# A nanobody against a pentatricopeptide repeat protein

The target is a pentatricopeptide repeat-containing protein from Liliopsida, possibly a single domain of it.

Target sequence: MKTPFNDDNAVSNSLVDSYAKCGNILYTRKVFDLMKEHDVISWNSLISGYAVHGLGIDALSLFRKMIDEGPKPME

Starting nanobody, numbered sequentially along the chain: QVQLVESGGGLVQAGGSLRLSCAASGSILRLLLMGWYRQAPGKQRDFLAVINSGGETEYADSVKGRFTISRDNAKNTAYLQMNSLKVEDTAVYYCAALAYSGGYGMYWGQGTQVTVSS

Modelled complex:
């Protein structure tokens, strides 16, 4: 399902977080993938959603993806 | 609030071994994932390994068979055993963790230098 998002990461991050906490992992991933940019909050919500809701092996692959593609670590 | 502290870095000859430690401290209710990556000057970040609380792991192909990640859940500590080290392994090694401490957060350590000489 495609929904219009503004470029404000705060709104999109809230959606990712909400779906992740509810355990709707498919929709969590769909919203995450539609975002133009991902920040630390985006990645935290996605990975924790997978790890908490029984997709722990998939969470490992997402952690790797965050390291390879995500925001640079602070200092 | 969670802090990660790496240790065990240093100078080693090619073919040698080092064991890195990453100790997590602070208000940790759950420590879900711990992992390692490295970065050499002028190079991109290089994922190495990650381990979950159940002991399941994933490794980068470049280090599989030479590096082993493990964790001691009682000590909130992850380890990276690095064998058969090569000059190309020279980098700053960083620990990263996903932890619950009043909320889920990703944390990074300060890094520890590993230098492999021929």
């Amino acid at each position: 399902m495609k929904t219009p998002f503004n470029d404000d990461n705060a709104v999109s991050n809230s959606l990712v977080d909400s779906y992740a906490k509810c355990g709707n992992i498919l929709y969590t991933r769909k919203v995450f993938d539609l975002m133009k940019e991902h920040d630390v909050i985006s990645w935290n919500s996605l990975i924790s959603g997978y790890a908490v809701h029984g997709l722990g092996i998939d969470a490992l692959s997402l952690f790797r993806k965050m390291i390879d593609e995500g925001p640079k670590p602070m200092e | 609030q969670v802090q990660l502290v790496e240790s065990g870095g240093g100078l080693v000859q090619a073919g040698g071994s080092l064991r890195l430690s990453c100790a997590a401290s602070g208000s940790i209710l759950r420590l879900l994932l711990m992992g390692w990556y490295r970065q050499a000057p002028g190079k991109q970040r290089d994922f190495l390994a990650v381990i979950n609380s159940g002991g399941e792991t994933e490794y980068a192909d470049s280090v599989k068979g030479r590096f082993t990640i493990s964790r001691d859940n009682a000590k909130n500590t992850a380890y990276l055993q690095m064998n058969s080290l090569k000059v190309e392994d020279t980098a700053v090694y960083y620990c990263a963790a996903l932890a619950y401490s009043g909320g889920y957060g990703m944390y990074w350590g300060q890094g520890t230098q590993v230098t492999v000489s021929s």

Every structure and outcome here reflects a computational model's view of the interface, and none is a laboratory measurement.

## Design 1: Leu98→Ser and Tyr104→Phe

The predicted effect of Leu98→Ser and Tyr104→Phe on binding is neutral. In the binder's CDR3, Leu98 rests against target Ile47 and Ser48, whereas serine hydrogen-bonds to Ser48. Phe104 keeps the tyrosine's contacts with target Ser48 and Val52, adds Ala20, Lys21 and Gly49, and makes a backbone hydrogen bond to Asn44. Binder Met106, however, leaves target Phe63. Gains and losses seem to cancel, and the starting sequence remains the running best.

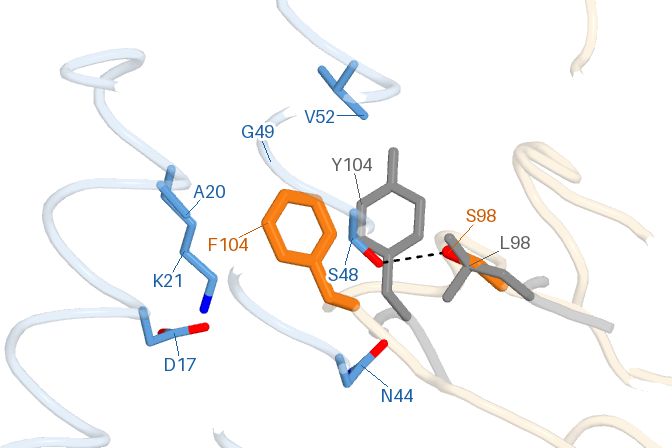
Leu98→Ser and Tyr104→Phe near target Lys21, Asn44, Ser48 and Val52, with old side chains gray, new ones orange and target residues blue. Only one of the repeated predictions is pictured each time, with dashes for its possible hydrogen bonds; only those that persist from model to model count as bonds in the text.

## Design 2: Ile51→Pro and Ala96→Trp

With Ile51→Pro and Ala96→Trp, this is predicted to be a far poorer binder than the running best. The model cannot place it with confidence. Ala96, at the base of CDR3, sits against target Phe63, where an indole may not fit. Ile51 in CDR2 only grazes target Leu60, but proline could disturb its strand.

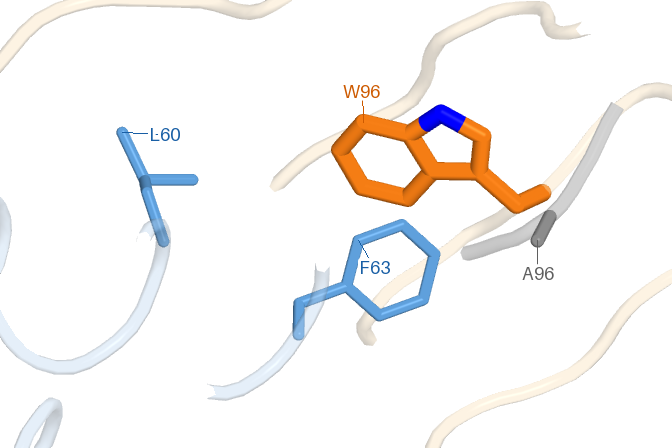
Ala96→Trp with target Leu60 and Phe63.

## Design 3: Gly54→Ala and Ser101→Ala

For Gly54→Ala and Ser101→Ala, predicted binding is essentially unchanged from the running best. Neither position, in CDR2 and CDR3 respectively, touches the target consistently before or after, which probably explains the tolerance. The mutations are not kept.

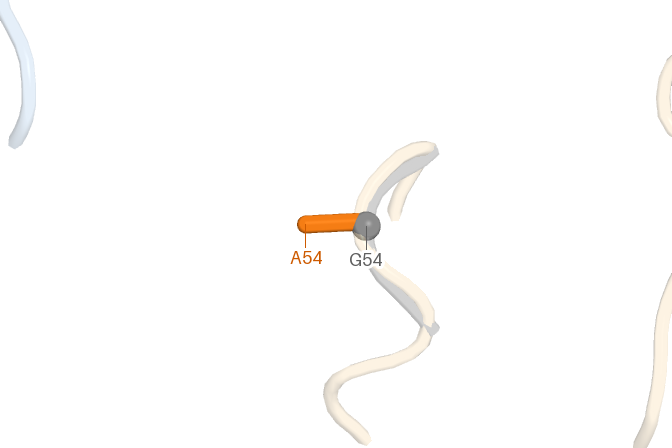
Gly54→Ala, with no target residue close enough to draw.

## Design 4: Gly35→Val and Met106→Ser

The Gly35→Val, Met106→Ser variant is predicted to bind less avidly than the running best. No reliable pose emerges. Met106 in CDR3 lies against target Phe63 and Met66, a nonpolar surface that serine is too short and polar to cover. Gly35 in CDR1 just reaches the same Phe63, so valine may also crowd it.

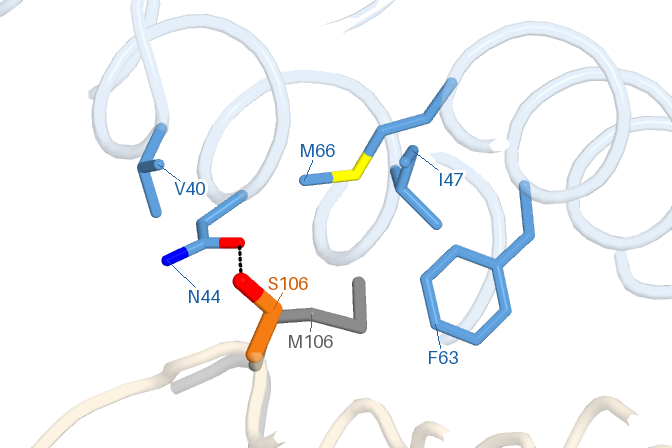
Met106→Ser with target Asn44, Ile47, Phe63 and Met66.

## Design 5: Val50→Pro and Gly105→Ser

For Val50→Pro and Gly105→Ser, the model expects binding to fall. Pro50 in CDR2 meets target Leu60 and Phe63 just as valine does, and position 105 in CDR3 still only brushes target Asn44. The backbone hydrogen bond from binder Tyr59 to target Arg64 disappears, while one forms between binder Phe47 and target Asp68. The contacts hardly explain the decline, though proline may strain the strand.

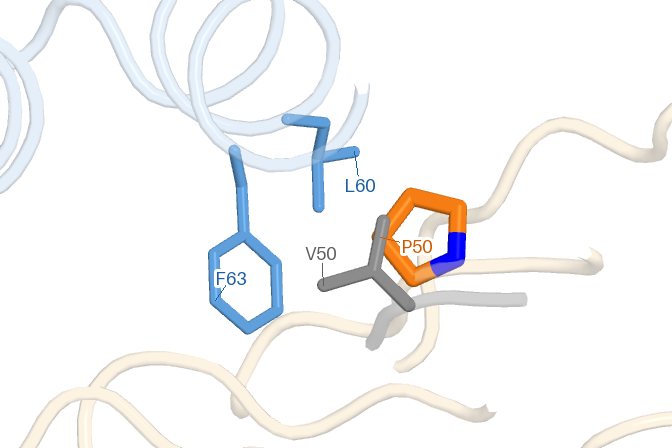
Val50→Pro with target Leu60 and Phe63.

## Design 6: Leu33→Ser and Tyr104→Gln

The computed effect of Leu33→Ser and Tyr104→Gln is detrimental. Leu33 in CDR1 covers target Ala59 and Phe63, but serine only skims Ala59 and Leu60. Gln104 gives up the tyrosine's contacts with target Ser48 and Val52. Hydrogen bonds from binder Glu58 to target Ser61 and from binder Tyr59 to target Arg64 also go. Lost nonpolar burial is a plausible cause, though the two mutations cannot be separated.

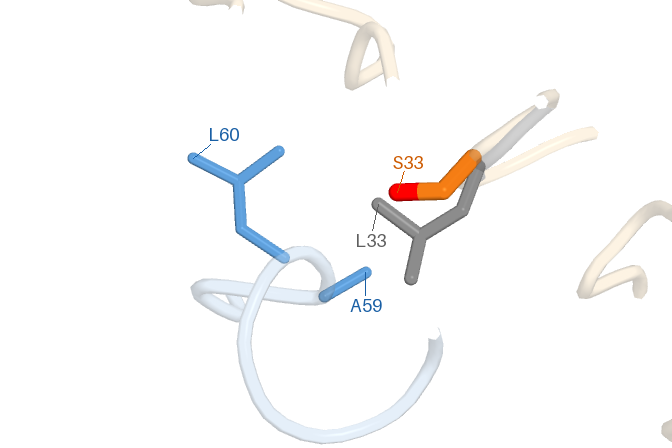
Leu33→Ser near target Ala59 and Leu60, with the old binder laid onto the new pose.

## Design 7: Leu33→Lys and Gly35→Asn

Leu33→Lys with Gly35→Asn is expected to make a much poorer binder than the running best. Its docking is too uncertain to read contacts from. Both CDR1 positions originally face target Phe63, and burying a charge or an amide against that ring would probably be costly.

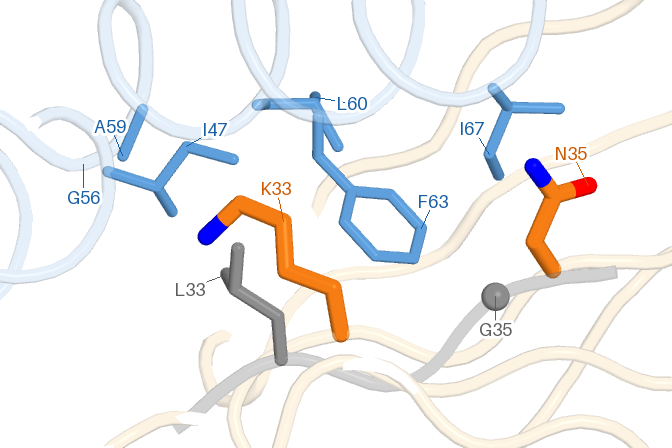
Leu33→Lys and Gly35→Asn with target Ile47, Ala59, Leu60 and Phe63.

## Design 8: Gly103→Asp and Gly105→Ile

With Gly103→Asp and Gly105→Ile, predicted binding improves on the running best. Gly103 in CDR3 has no lasting contact, whereas aspartate forms a salt bridge with target Lys21. Ile105, like the glycine, scarcely meets target Asn44, and binder framework residues Arg45 and Trp108 now lean on target Ile67. The charge pair is the most visible explanation, although isoleucine could help by stiffening the loop. Both mutations enter the running best.

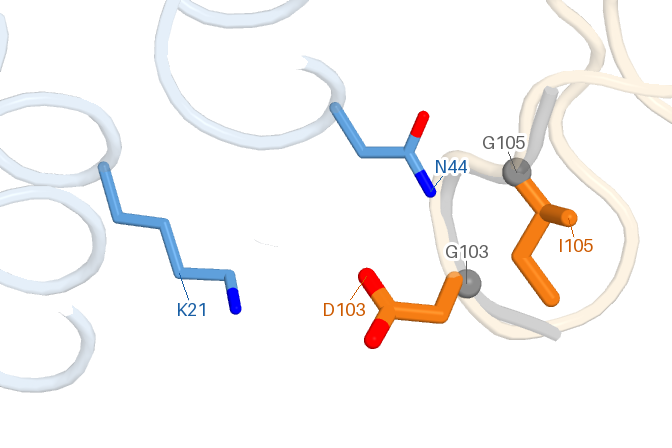
Gly103→Asp and Gly105→Ile with target Lys21 and Asn44.

## Design 9: Leu32→Met and Gly35→Tyr

The Leu32→Met, Gly35→Tyr variant is predicted to bind far less avidly than the running best. The model settles on no convincing complex. Leu32 in CDR1 lightly touches target Ala51 and Val52, and methionine is a conservative replacement. I suspect the tyrosine more, since the space between binder position 35 and target Phe63 may have no room for a ring.

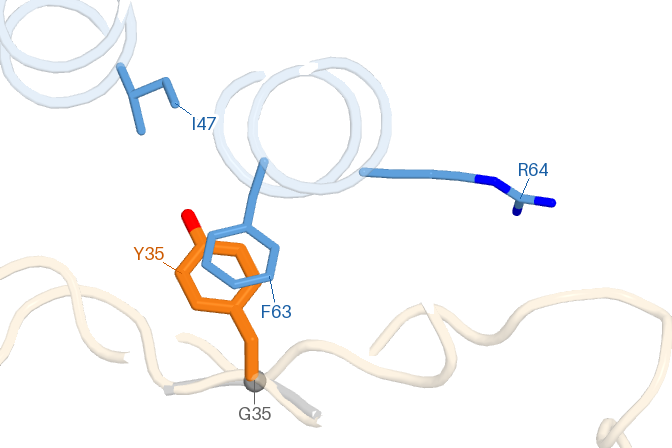
Gly35→Tyr near target Ile47, Phe63 and Arg64, with the variant laid onto the earlier design's pose.

## Design 10: Leu33→Ile and Val50→Ala

For Leu33→Ile and Val50→Ala, the model expects binding to rise. Ile33 keeps target Ala59 and Phe63 and adds Leu60, while the smaller Ala50 releases Leu60 and retains Phe63. Binder Asn52 gains a hydrogen bond to the backbone of target Gly56, and binder Phe47 a backbone hydrogen bond to target Asp68, though binder Ala96 leaves target Phe63. The pair seems to seat the helix better while keeping its surroundings nonpolar. Both mutations are carried forward.

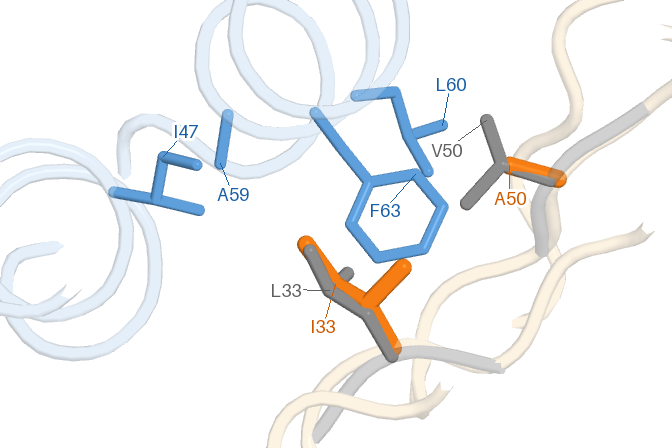
Leu33→Ile and Val50→Ala with target Ile47, Ala59, Leu60 and Phe63.

## Design 11: Thr57→Arg and Tyr104→Trp

The effect of Thr57→Arg and Tyr104→Trp on modelled binding is unfavorable. Position 57 in CDR2 stays at the fringe of target Leu60. Trp104 preserves the contacts with target Ser48 and Val52 and adds a backbone hydrogen bond to Asn44, but binder Asp103 loses its salt bridge to target Lys21. The larger ring may displace its neighbor.

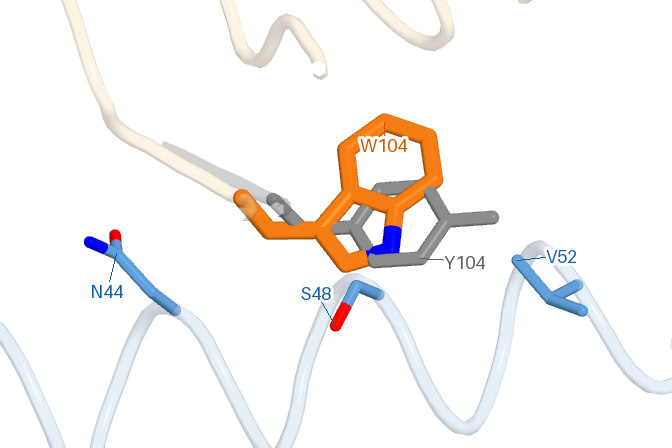
Tyr104→Trp with target Asn44, Ser48 and Val52.

## Design 12: Ile51→Tyr and Tyr59→Asp

Ile51→Tyr with Tyr59→Asp gives a binder predicted to be on par with the running best. In CDR2, Tyr51 is as marginal to target Leu60 as isoleucine is. Asp59 loses the backbone hydrogen bond to target Arg64 and forms no salt bridge in return, suggesting that this bond is dispensable. Neither mutation is kept.

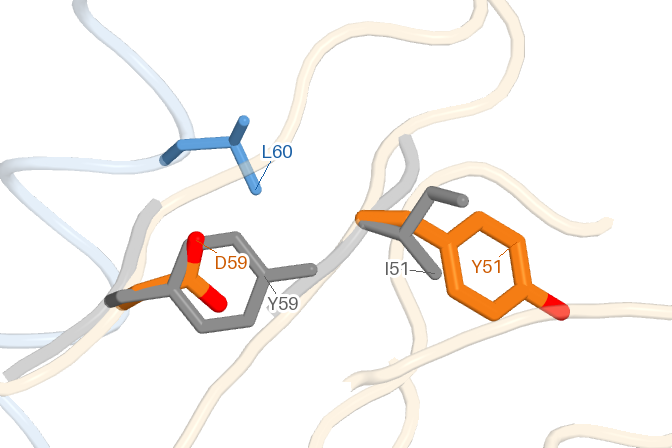
Ile51→Tyr and Tyr59→Asp with target Leu60.

## Design 13: Glu56→Val and Glu58→Lys

With Glu56→Val and Glu58→Lys, predicted binding deteriorates sharply. In CDR2, position 56 shifts from target Ile57 to Leu60. Glu58 hydrogen-bonds to target Ser61 and forms a salt bridge with Arg64, while lysine loses both and puts a positive charge beside the arginine. That repulsion is the likeliest culprit. Binder Asn52 also loses its hold on target Gly56 and Leu60.

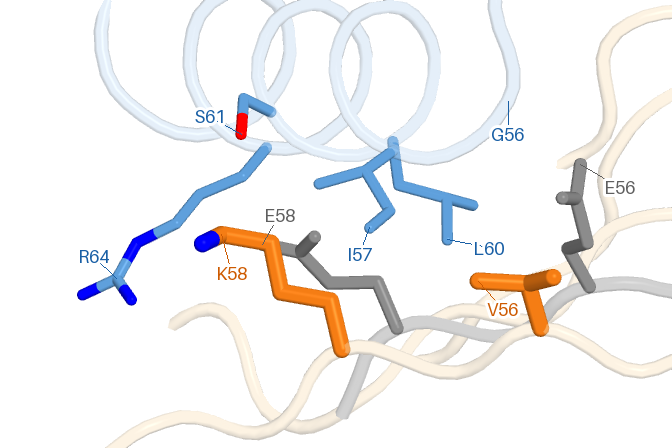
Glu56→Val and Glu58→Lys with target Ile57, Leu60, Ser61 and Arg64.

## Design 14: Asn52→Gln and Leu98→His

The Asn52→Gln, Leu98→His variant is expected to bind much less avidly than the running best. The longer Gln52 still touches target Gly56 and Leu60 but loses the hydrogen bond to the Gly56 backbone. His98 adds target Asn44 and Phe63 to the leucine's Ile47 and Ser48, yet binder Asp103 parts from target Lys21. The extra packing apparently cannot replace well-placed polar bonds.

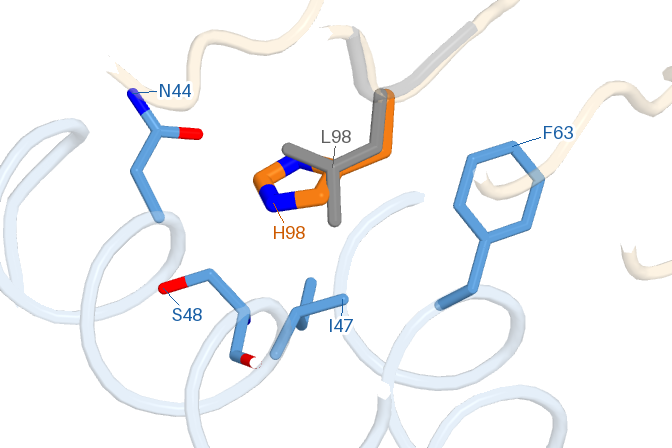
Leu98→His with target Asn44, Ile47, Ser48 and Phe63.

## Design 15: Ala50→Glu and Tyr104→Asn

For Ala50→Glu and Tyr104→Asn, the model expects binding to fall steeply. It finds no trustworthy binding mode. Ala50 sits against target Phe63, where a carboxylate would probably be buried without a partner. Asparagine also removes the ring that covers target Ser48 and Val52, so the blame cannot be assigned cleanly.

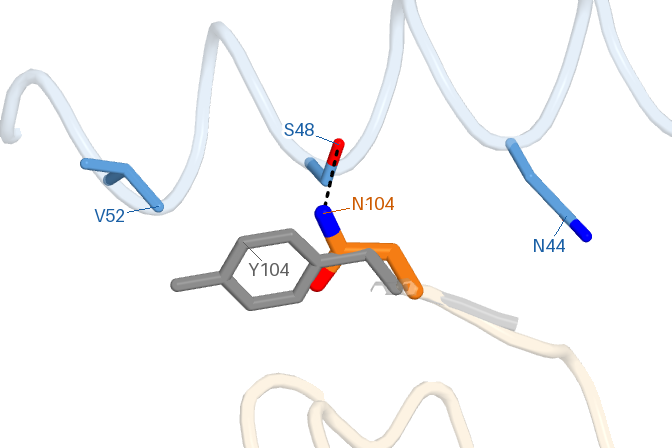
Tyr104→Asn with target Asn44, Ser48 and Val52.

## Design 16: Gly35→Ser and Ile51→Met

The predicted effect of Gly35→Ser and Ile51→Met is detrimental. Met51 remains peripheral to target Leu60. Ser35 presses on target Phe63, which glycine barely reaches, while binder Phe47 and Ala50 both lose that ring. Even a small side chain may push it away. This fits the declines with valine, asparagine and tyrosine at position 35, although each came with another mutation.

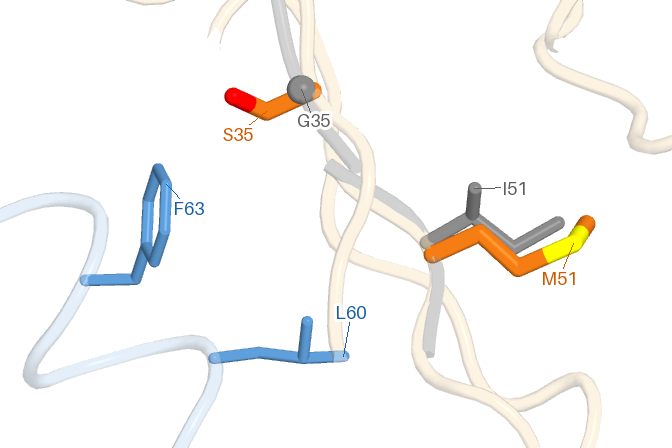
Gly35→Ser and Ile51→Met with target Leu60 and Phe63.

## Design 17: Gly54→Ala and Tyr104→Gly

Gly54→Ala with Tyr104→Gly is predicted to yield a better binder than the running best. Ala54 again makes no steady contact. Gly104 gives up target Ser48 and Val52 but makes a backbone hydrogen bond to Asn44, as binder Met106 loses its own. Binder Tyr100 moves onto Ser48 and Val52, and binder Leu32 also settles on Val52.

Glycine may let CDR3 rearrange in a way that glutamine and asparagine do not. Since Gly54→Ala was part of a neutral pair in design 3, position 104 is the likelier source of the gain. Both mutations join the running best.

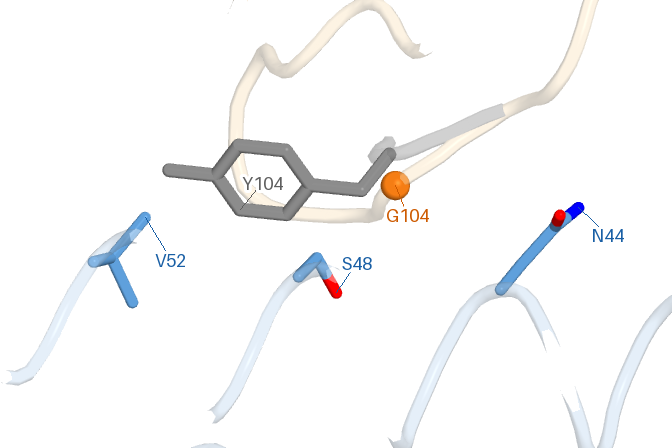
Tyr104→Gly with target Asn44, Ser48 and Val52.

## Design 18: Leu32→Asn and Tyr100→Val

With Leu32→Asn and Tyr100→Val, computed binding deteriorates greatly. Leu32 now lies across target Ser48, Ala51 and Val52, whereas asparagine only grazes Ala51. Val100 still meets Ser48 and Val52, with a smaller side chain, and binder Asn52 loses its hydrogen bond to target Gly56. Together the mutations probably leave this largely nonpolar patch poorly covered.

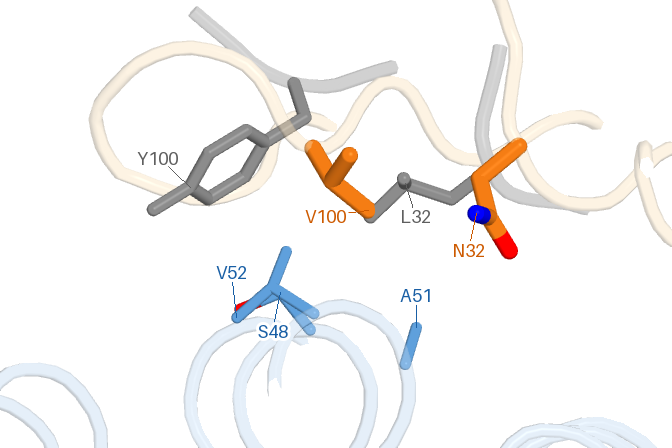
Leu32→Asn and Tyr100→Val with target Ser48, Ala51 and Val52.

## What the predictions favor

The best overall is design 17, which carries Leu33→Ile, Val50→Ala, Gly54→Ala, Gly103→Asp, Tyr104→Gly and Gly105→Ile. Its interface is modelled with confidence, and it is predicted to bind far better than the start.

Final nanobody: QVQLVESGGGLVQAGGSLRLSCAASGSILRLLIMGWYRQAPGKQRDFLAAINSAGETEYADSVKGRFTISRDNAKNTAYLQMNSLKVEDTAVYYCAALAYSGDGIMYWGQGTQVTVSS

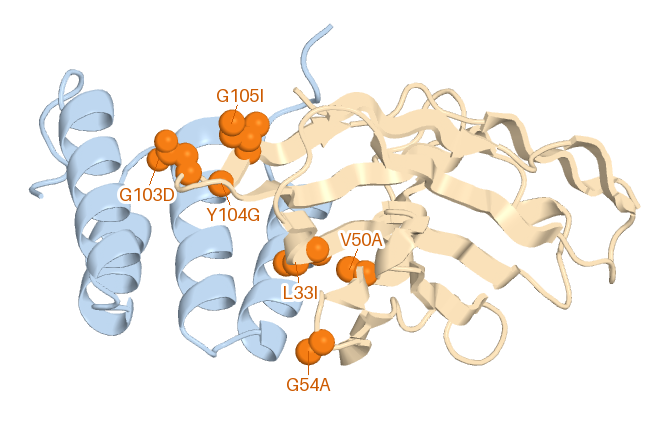
The final complex, with the target pale blue, the binder pale orange and side chains that differ from the start as orange spheres.

The predictions favor a close nonpolar fit around target Leu60 and Phe63. On the binder, that means a branched aliphatic residue at 33, alanine at 50 and 96, methionine at 106 and glycine at 35. A second target patch, from Ile47 to Val52, suits binder Leu32, Leu98 and Tyr100, with Gly104 apparently giving the loop room. The binder's framework contributes too: Tyr37, Phe47 and Trp108 gather on target Ile67, and Arg45 hydrogen-bonds to the target backbone at Ile67, Gly70 and Pro71.

At the edges, the model prefers acidic binder residues opposite the target's basic ones, with Glu58 facing Arg64 and Asp103 facing Lys21, although target Asp17 puts a like charge near the latter pair. Binder Asn52 seems the right length to bond to the backbone of target Gly56.

Since every design changes two residues, the individual lessons remain inferences. The predictions argue against any side chain at binder position 35, bulk at 96, polar or charged groups at 32, 33, 50 and 106, proline at 50 or 51, and a positive charge facing target Arg64.